The binder covers a surface in two parts: a mostly hydrophobic helical stretch near the target's N terminus, and a patch of strands and loops where basic side chains mix with aromatic ones. The target is a transthyretin-like family-containing protein from Strongyloides stercoralis, possibly one domain of it. All structures and outcomes here come from computational prediction, with no assay behind them.

Target sequence: MLLYKIIIIYLFFIFKITNAFFRRRYAIGVTGRFYCYGEPDNNVQVQLCRKNWRGKLITIGTERSDTYGNFELVGTKSLFTKMRPILKIIHYCDERNFRCHNVAFLPISKKAIYRGRRVKGLFNFGVVEILTLKDQKRVCISRRSFSRRRRQGKAE

Starting design, a helical minibinder of 77 residues: DEELALVELLIEITKKLIKKAKKKIKKMIKKLDENGDDDDDLDDIIGMMIKVYRILIKYYRYLMAIKEEIERRARQQ

Structure prediction before any mutation:
Amino acid sequence: MLLYKIIIIYLFFIFKITNAFFRRRYAIGVTGRFYCYGEPDNNVQVQLCRKNWRGKLITIGTERSDTYGNFELVGTKSLFTKMRPILKIIHYCDERNFRCHNVAFLPISKKAIYRGRRVKGLFNFGVVEILTLKDQKRVCISRRSFSRRRRQGKAE
Amino acid sequence: DEELALVELLIEITKKLIKKAKKKIKKMIKKLDENGDDDDDLDDIIGMMIKVYRILIKYYRYLMAIKEEIERRARQQ
Repeated sequence: MLLYKIIIIYLFFIFKITNAFFRRRYAIGVTGRFYCYGEPDNNVQVQLCRKNWRGKLITIGTERSDTYGNFELVGTKSLFTKMRPILKIIHYCDERNFRCHNVAFLPISKKAIYRGRRVKGLFNFGVVEILTLKDQKRVCISRRSFSRRRRQGKAE
Repeated sequence: DEELALVELLIEITKKLIKKAKKKIKKMIKKLDENGDDDDDLDDIIGMMIKVYRILIKYYRYLMAIKEEIERRARQQ
């Protein structure tokens, strides 16, 4: 019994360690259409990101919505670790200050993730009304006031 | 007897590997932070090493459980 347990644990350990050293290629494909107040929004930047081991977002690819609010984004990445994708959305829907933008996130279905170099289809988010996206963050910059504000002191 | 000696040897080897993995992970994190977090390959390697570290911890726990069982059987003779 105990020798049997030692052997099984050893084989399991070797199997798990060996698999950790192989990179896996992932391909991710998504599509959709952005609306702002029920109208197509052609000023949306879409970033395909992955979450790393400490939860930080690393950008794999970037696209912009077209005249009709449509976007298509295909990205590939080879990783030792599990692919944990998320869609980052940078937009100006309902934003009056041209120095500000808003950031929202959409989870990416496991169905959008393929093993290999090519996607076999694009996961369609459908129509996405930006105002209904939750937990948005507003980010504002002033070039005059905030130029080097943290590294060299203050702007006037 | 022989089983206990084997398990104790494996425990000691595994403890050393855990210590080495932890030290290596710390060094790689420092290097990533110095590079401004833009080294995507190093980031993925750190993630791999953390996975290996977790596997080593799990293996250590299993070995300790086996050692305890061997010692329990020796007390019950």

Each mutant is built on the incumbent, the best design so far, and compared with it. Mutations are always in the binder.

The first mutant combines Asp40 to Trp and Ile46 to Trp. Asp40 forms salt bridges with target Arg50 and Lys77, and Ile46 rests on target Trp53. Our model suggests that the pair severely hinders recognition. Trp40 lies against Lys77 without pairing charges, and Trp46 only grazes Trp53. Lost charge pairing or excess bulk could be responsible. The starting design remains the incumbent.

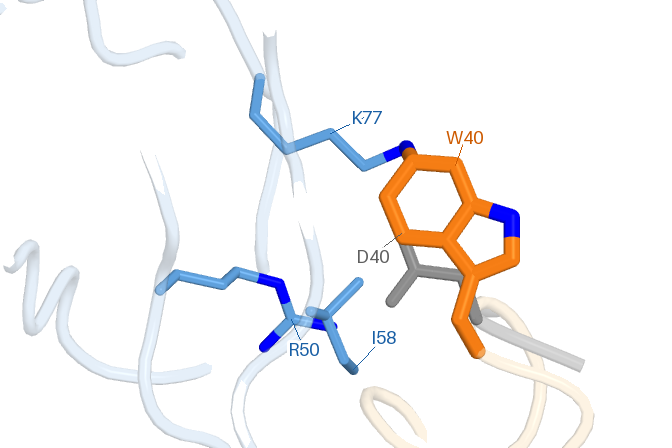
Asp40 to Trp beside target Arg50, Ile58 and Lys77, with the old side chain gray, the new one orange and target residues blue. Only one of the repeated predictions is pictured each time, with dashes for its possible hydrogen bonds; the text counts only contacts that most of the models share.

Tyr62 to Gln changes a residue that leans on target Ile9. The predicted hold on the target is tighter, and this mutant becomes the incumbent. Gln62 still meets Ile9, and binder Leu63 now joins it, while binder Ile45 loses target Phe80 and binder Met48 loses target Ala20. A slimmer side chain may let the helices settle together differently.

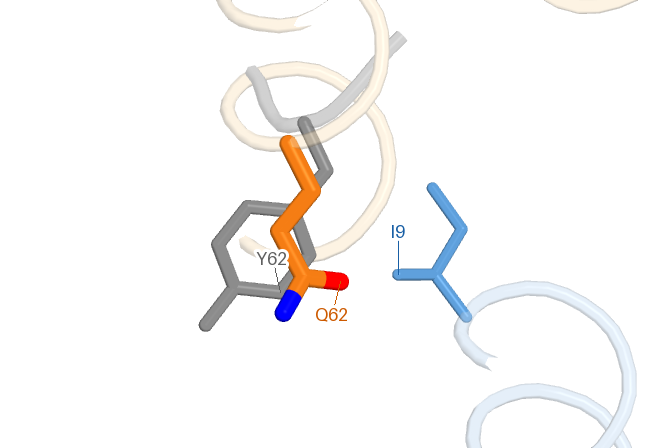
Tyr62 to Gln beside target Ile9.

Asp41 to Glu lengthens an acid with no steady target partner. The mutation is predicted to be neutral for binding and is dropped. Glu41 just brushes target Arg23, probably too lightly to matter.

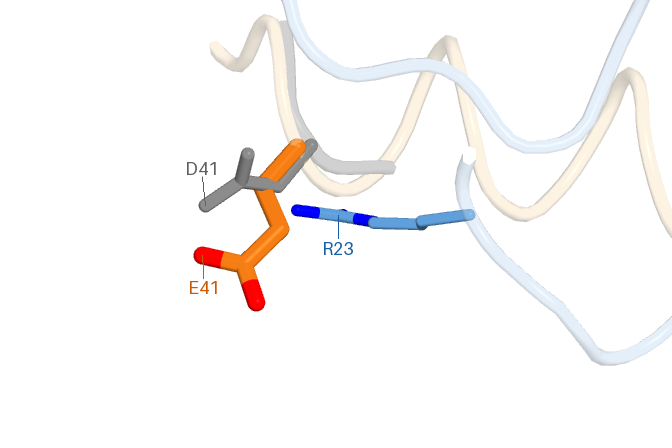
Asp41 to Glu near target Arg23.

Leu6 to Tyr puts a ring where leucine meets target Ile6. The computed result is no change in binding, so Leu6 stays. Tyrosine touches the same residue and finds no new partner.

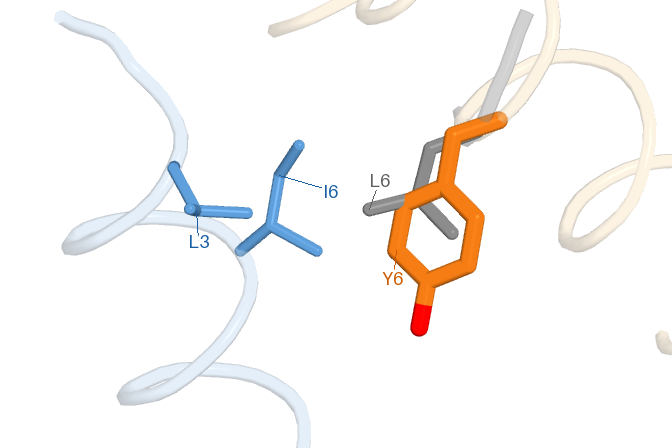
Leu6 to Tyr with target Leu3 and Ile6.

Asp40 to Pro comes with Met48 to His. Asp40 pairs with target Arg50 and Lys77, while Met48 lies against target Phe21 and Phe80. Per the model, binding moves sharply downward, and both are discarded. Pro40 makes only glancing contact with target Arg50 and Ile58. His48 keeps both rings and hydrogen-bonds to the backbone of target Ala20, but binder Val52 loses Phe21. The missing acid, proline in a helix and a polar group among aromatics are all plausible costs.

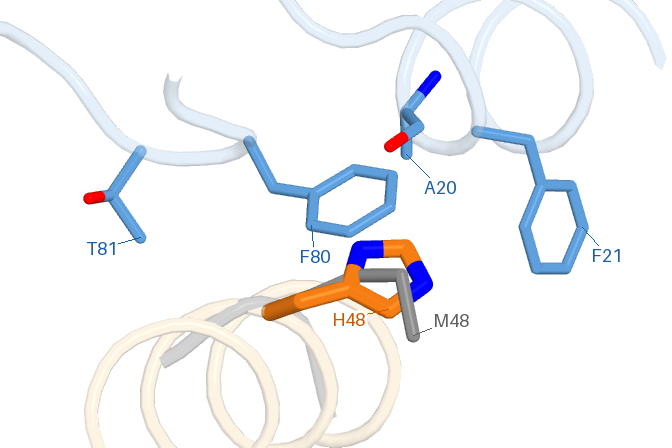
Met48 to His among target Ala20, Phe21, Phe80 and Thr81.

Ile70 to Val trims a side chain touching target Leu2. Our model suggests that recognition is unaffected, and Ile70 stays. Valine still reaches Leu2, so the extra carbon seems dispensable.

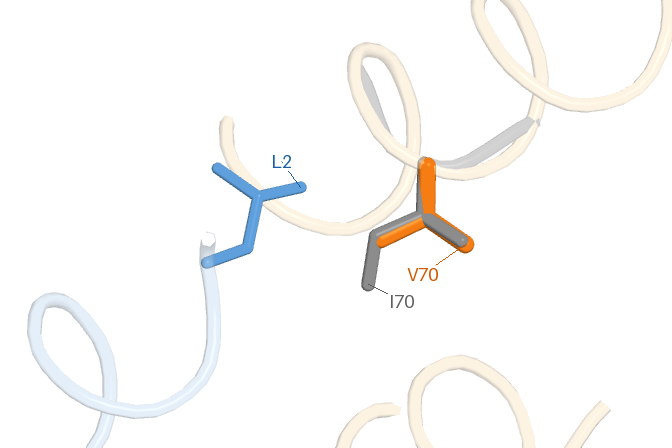
Ile70 to Val beside target Leu2.

Leu6 to Phe is paired with Asp43 to Glu. Leu6 touches target Ile6; Asp43 forms a salt bridge with target Arg50 and hydrogen bonds with target Asn52 and Trp53. The modelled hold is looser, and the incumbent stands. Phe6 keeps Ile6. Glu43 keeps the salt bridge and its backbone bond to Trp53, but trades the side-chain hydrogen bonds for packing that extends to target Ile58. Since tyrosine is tolerated at position 6, the longer acid is the likelier cause, though it is not tested alone.

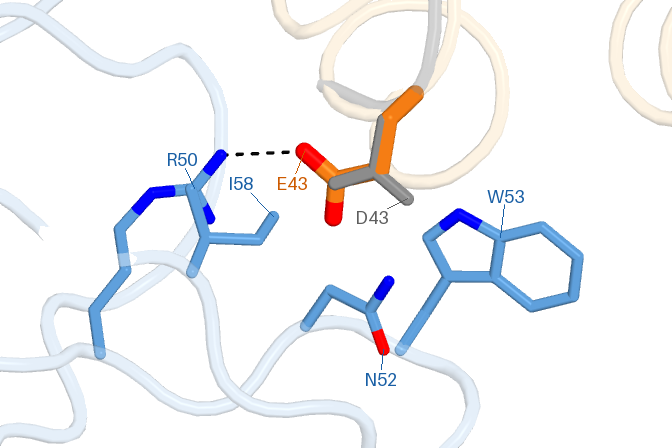
Asp43 to Glu among target Arg50, Asn52, Trp53 and Ile58.

Asp37 to Asn removes a charge from the binder's loop, where it pairs with target Arg54 and Lys56. This is predicted to be neutral for binding and is not kept. Asn37 hydrogen-bonds to Arg54, which may be an adequate substitute.

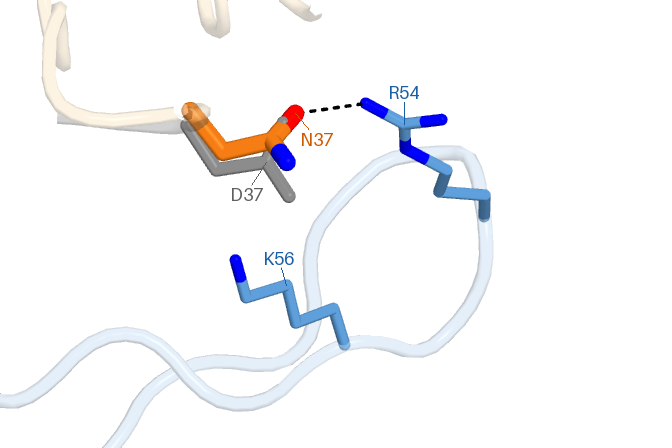
Asp37 to Asn with target Arg54 and Lys56.

Asp43 to Leu replaces the polar partner of target Arg50, Asn52 and Trp53 with a hydrocarbon. The prediction is no change in binding, and Asp43 stays. Leu43 nestles against target Asn52, Trp53 and Arg54 and retains the backbone bond to Trp53. Packing may offset the lost polar contacts, so missing hydrogen bonds alone are unlikely to explain the Glu43 mutant.

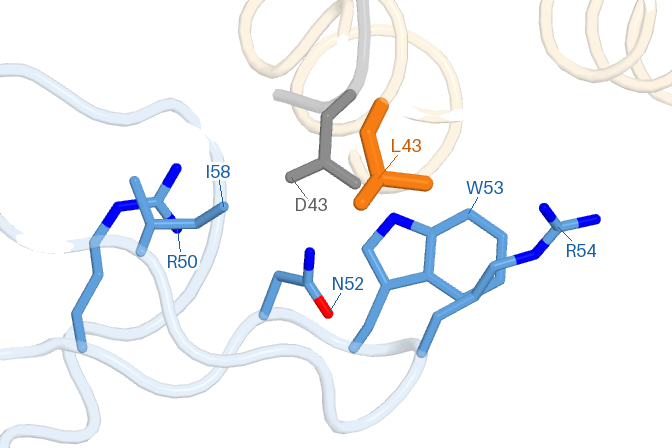
Asp43 to Leu among target Arg50, Asn52, Trp53, Arg54 and Ile58.

Met48 to Ile puts a branched side chain where methionine spans target Phe21 and Phe80. Computed binding moves steeply downward, so Met48 is retained. Ile48 touches target Ala20 and Phe80 but misses Phe21. Hydrophobicity alone is apparently insufficient; the site seems to suit methionine's length and flexibility.

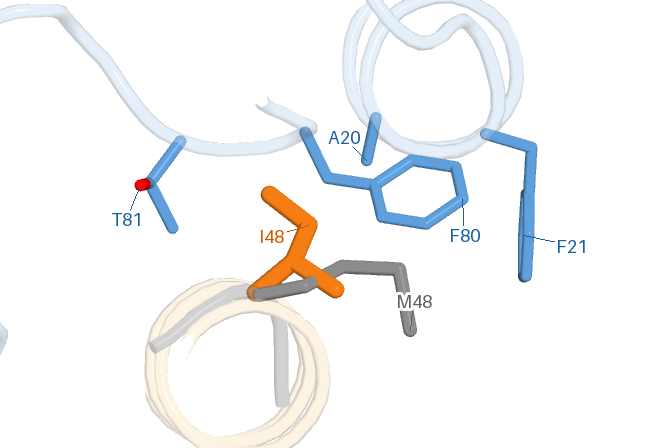
Met48 to Ile among target Ala20, Phe21, Phe80 and Thr81.

Ile50 to Leu reshapes a contact with target Trp53. Our model suggests no effect on recognition, and Ile50 stays. Leucine also lies on the broad indole ring, which probably accepts either shape.

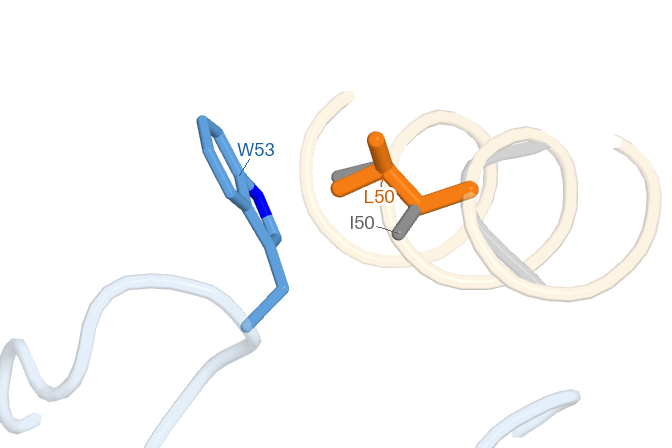
Ile50 to Leu beside target Trp53.

Asp44 to Lys comes with Leu63 to Ala. Asp44 sits against target Leu79 and Phe80, hydrogen-bonding to the Phe80 backbone and to Thr81; Leu63 touches target Ile9. The predicted hold is far looser, and both are rejected. The model cannot place this mutant reliably, so its contacts are unknown. Lysine cannot accept hydrogen bonds as aspartate does and brings positive charge to a basic region, but the smaller Ala63 may also contribute.

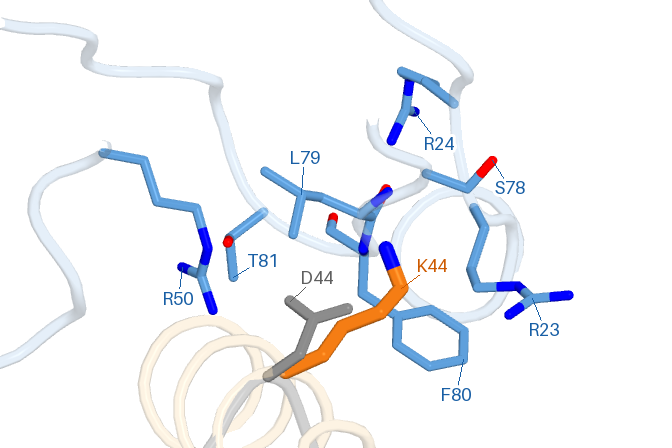
Asp44 to Lys, laid onto the earlier design's pose, with target Arg23, Arg24, Arg50, Ser78, Leu79, Phe80 and Thr81.

Ile70 to Arg places a charge beside target Leu2, the isoleucine's partner. It is predicted to be neutral for binding and is dropped. Arg70 still touches Leu2, presumably through its aliphatic stem, while binder Glu69 and Arg73 lose that contact.

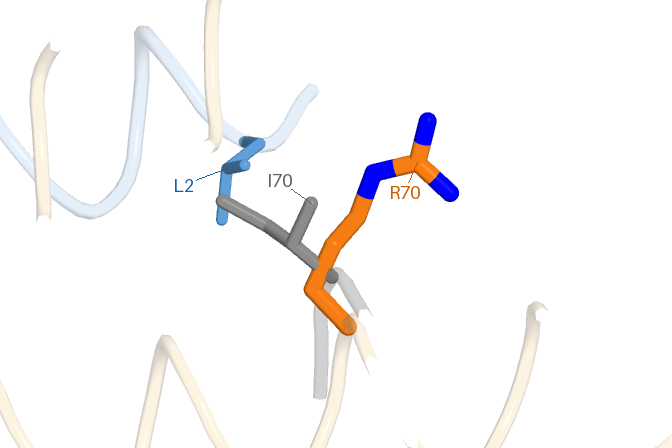
Ile70 to Arg beside target Leu2.

Lys51 to Asn is combined with Ile66 to Leu. Lys51 touches target Ala20 and lies near the like charge of target Arg24; Ile66 contacts target Leu2, Lys5, Ile6 and Ile9. The model gives a better binder, and this mutant becomes the incumbent. Asn51 only skims target Thr81, Leu66 keeps all the old partners except Ile9, and binder Asp44 gains a hydrogen bond to the Thr81 backbone. Relief of charge repulsion is a plausible reason, as is leucine's greater helix propensity, but neither mutation is tested separately.

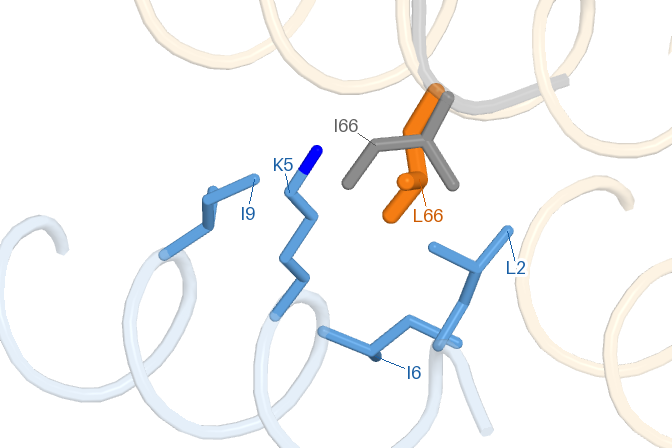
Ile66 to Leu among target Leu2, Lys5, Ile6 and Ile9.

Ile55 to Val shortens a side chain set among target Phe13, Lys16 and Ile17. Per the model, binding moves downward, and Ile55 stays. Valine keeps the same partners, so the contacts do not explain the decline.

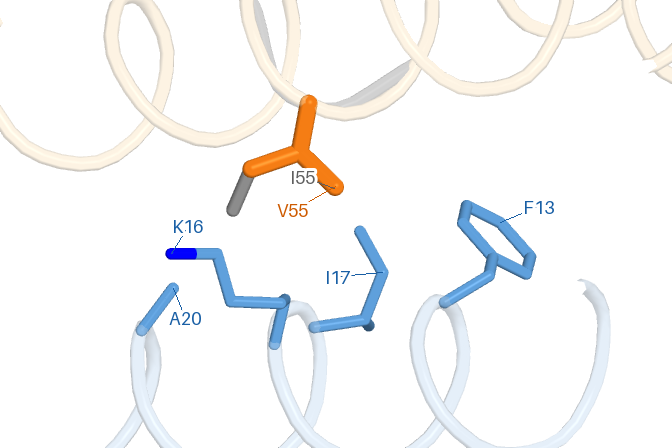
Ile55 to Val with target Phe13, Lys16, Ile17 and Ala20.

Ile70 to Val returns alongside Arg73 to Glu; both original residues touch target Leu2. Our model suggests that recognition is unchanged, and neither is kept. Val70 holds its contact while Glu73 has no steady partner, implying that this end of the helix contributes little.

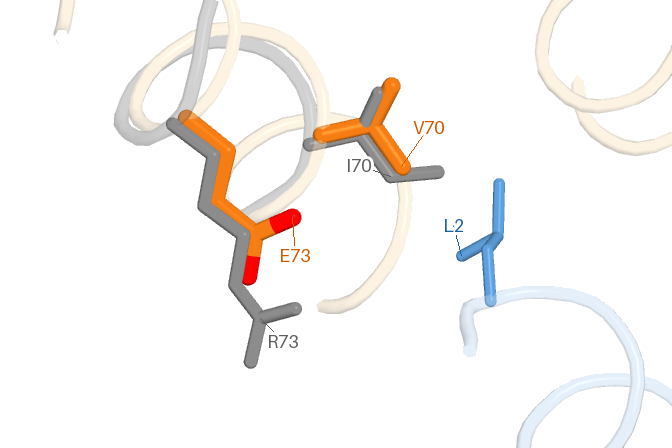
Arg73 to Glu and Ile70 to Val near target Leu2.

Glu69 to Asp and Ile70 to Arg also alter residues resting on target Leu2. They leave the predicted hold as it was, and the incumbent stands. Asp69 leaves Leu2 and grazes target Lys5, Arg70 stays on Leu2, and binder Leu66 picks up target Ile9. This edge of the interface appears able to rearrange at little cost.

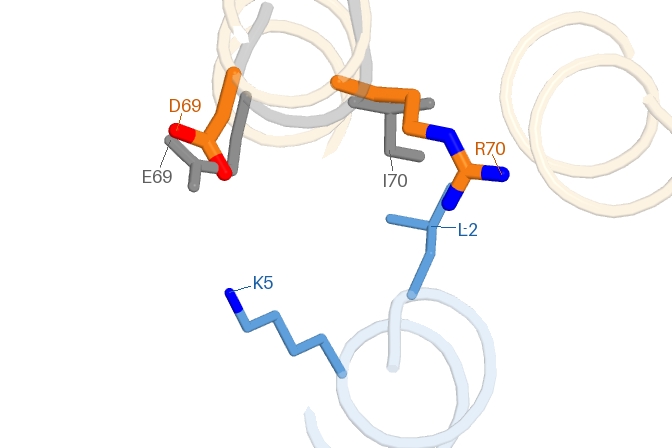
Glu69 to Asp and Ile70 to Arg with target Leu2 and Lys5.

Ile55 to Asn comes with Tyr59 to Leu. Ile55 contacts target Phe13, Lys16 and Ile17, and Tyr59 covers target Ile9, Tyr10 and Phe13. The pair is predicted to be neutral for binding and is not adopted. Asn55 loses Phe13 but hydrogen-bonds to Lys16 and still touches Ile17. Leu59 gives up Ile9, while binder Leu10 reaches target Tyr10. The new hydrogen bond, which valine cannot make, may compensate for reduced packing.

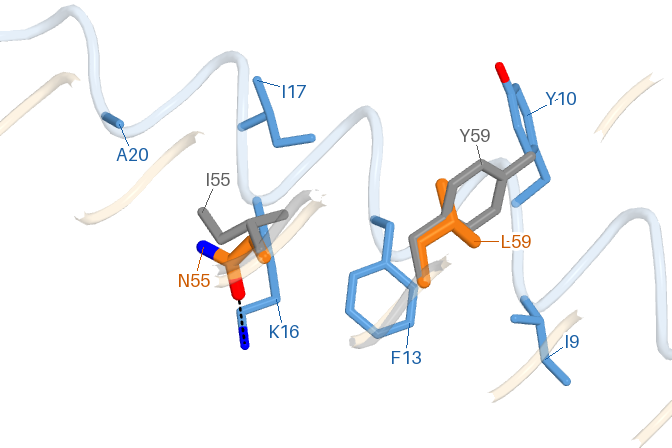
Ile55 to Asn and Tyr59 to Leu with target Ile9, Tyr10, Phe13, Lys16, Ile17 and Ala20.

Tyr59 to Met removes the ring lying across target Ile9, Tyr10 and Phe13. The computed outcome is no change in binding, so Tyr59 stays. Met59 keeps Tyr10 and Phe13, and binder Leu10 again reaches target Tyr10. An aromatic ring seems optional here.

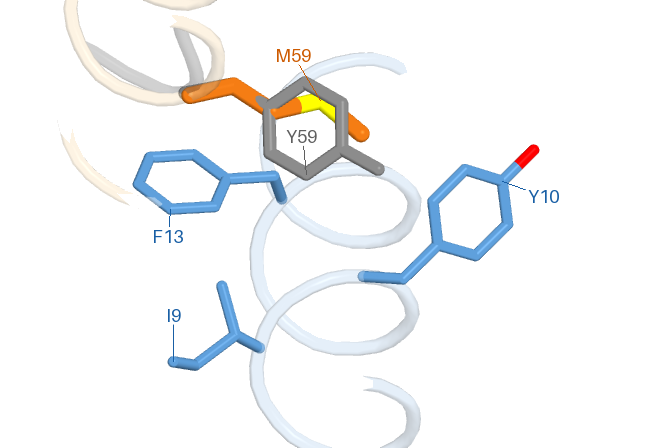
Tyr59 to Met with target Ile9, Tyr10 and Phe13.

The best design overall carries Lys51 to Asn, Tyr62 to Gln and Ile66 to Leu. It is predicted to bind far better than the start, with a confidently modelled interface.

Final sequence: DEELALVELLIEITKKLIKKAKKKIKKMIKKLDENGDDDDDLDDIIGMMINVYRILIKYYRQLMALKEEIERRARQQ

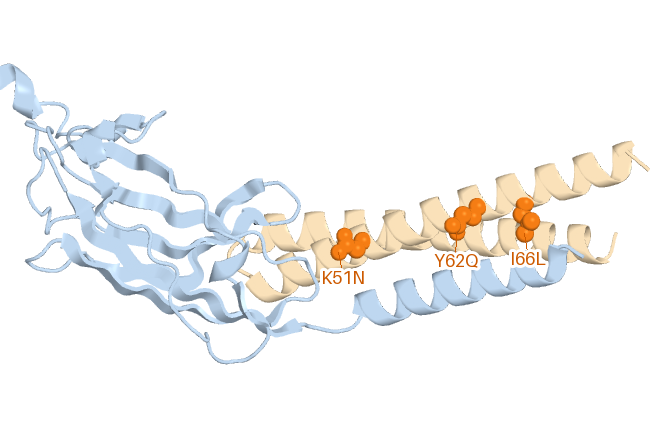
The final complex, with the target pale blue, the binder pale orange and side chains that differ from the start as orange spheres.

Along the target's helical stretch, the predictions favor a largely hydrophobic binder face. The clearest requirement is Met48, reaching both target Phe21 and Phe80. Isoleucine is preferred to valine at binder position 55, although asparagine is tolerated alongside Leu59. Position 59 accepts tyrosine or methionine, and glutamine outperforms tyrosine at 62. Uncharged Asn51 and Leu66 are favored as a pair.

On the basic patch, the predictions favor keeping binder Asp40 against target Arg50 and Lys77, and binder Asp44 against target Phe80 and Thr81, though that evidence comes only from double mutants. Target Trp53 is well served by aliphatic side chains at binder positions 46 and 50. Position 43 takes aspartate or leucine, while positions 6, 37, 41, 69, 70 and 73 allow some latitude. The changes to avoid are isoleucine at 48, valine at 55 and, less certainly, glutamate at 43, loss of the acid at 40 or 44, and positive charge near target Arg24.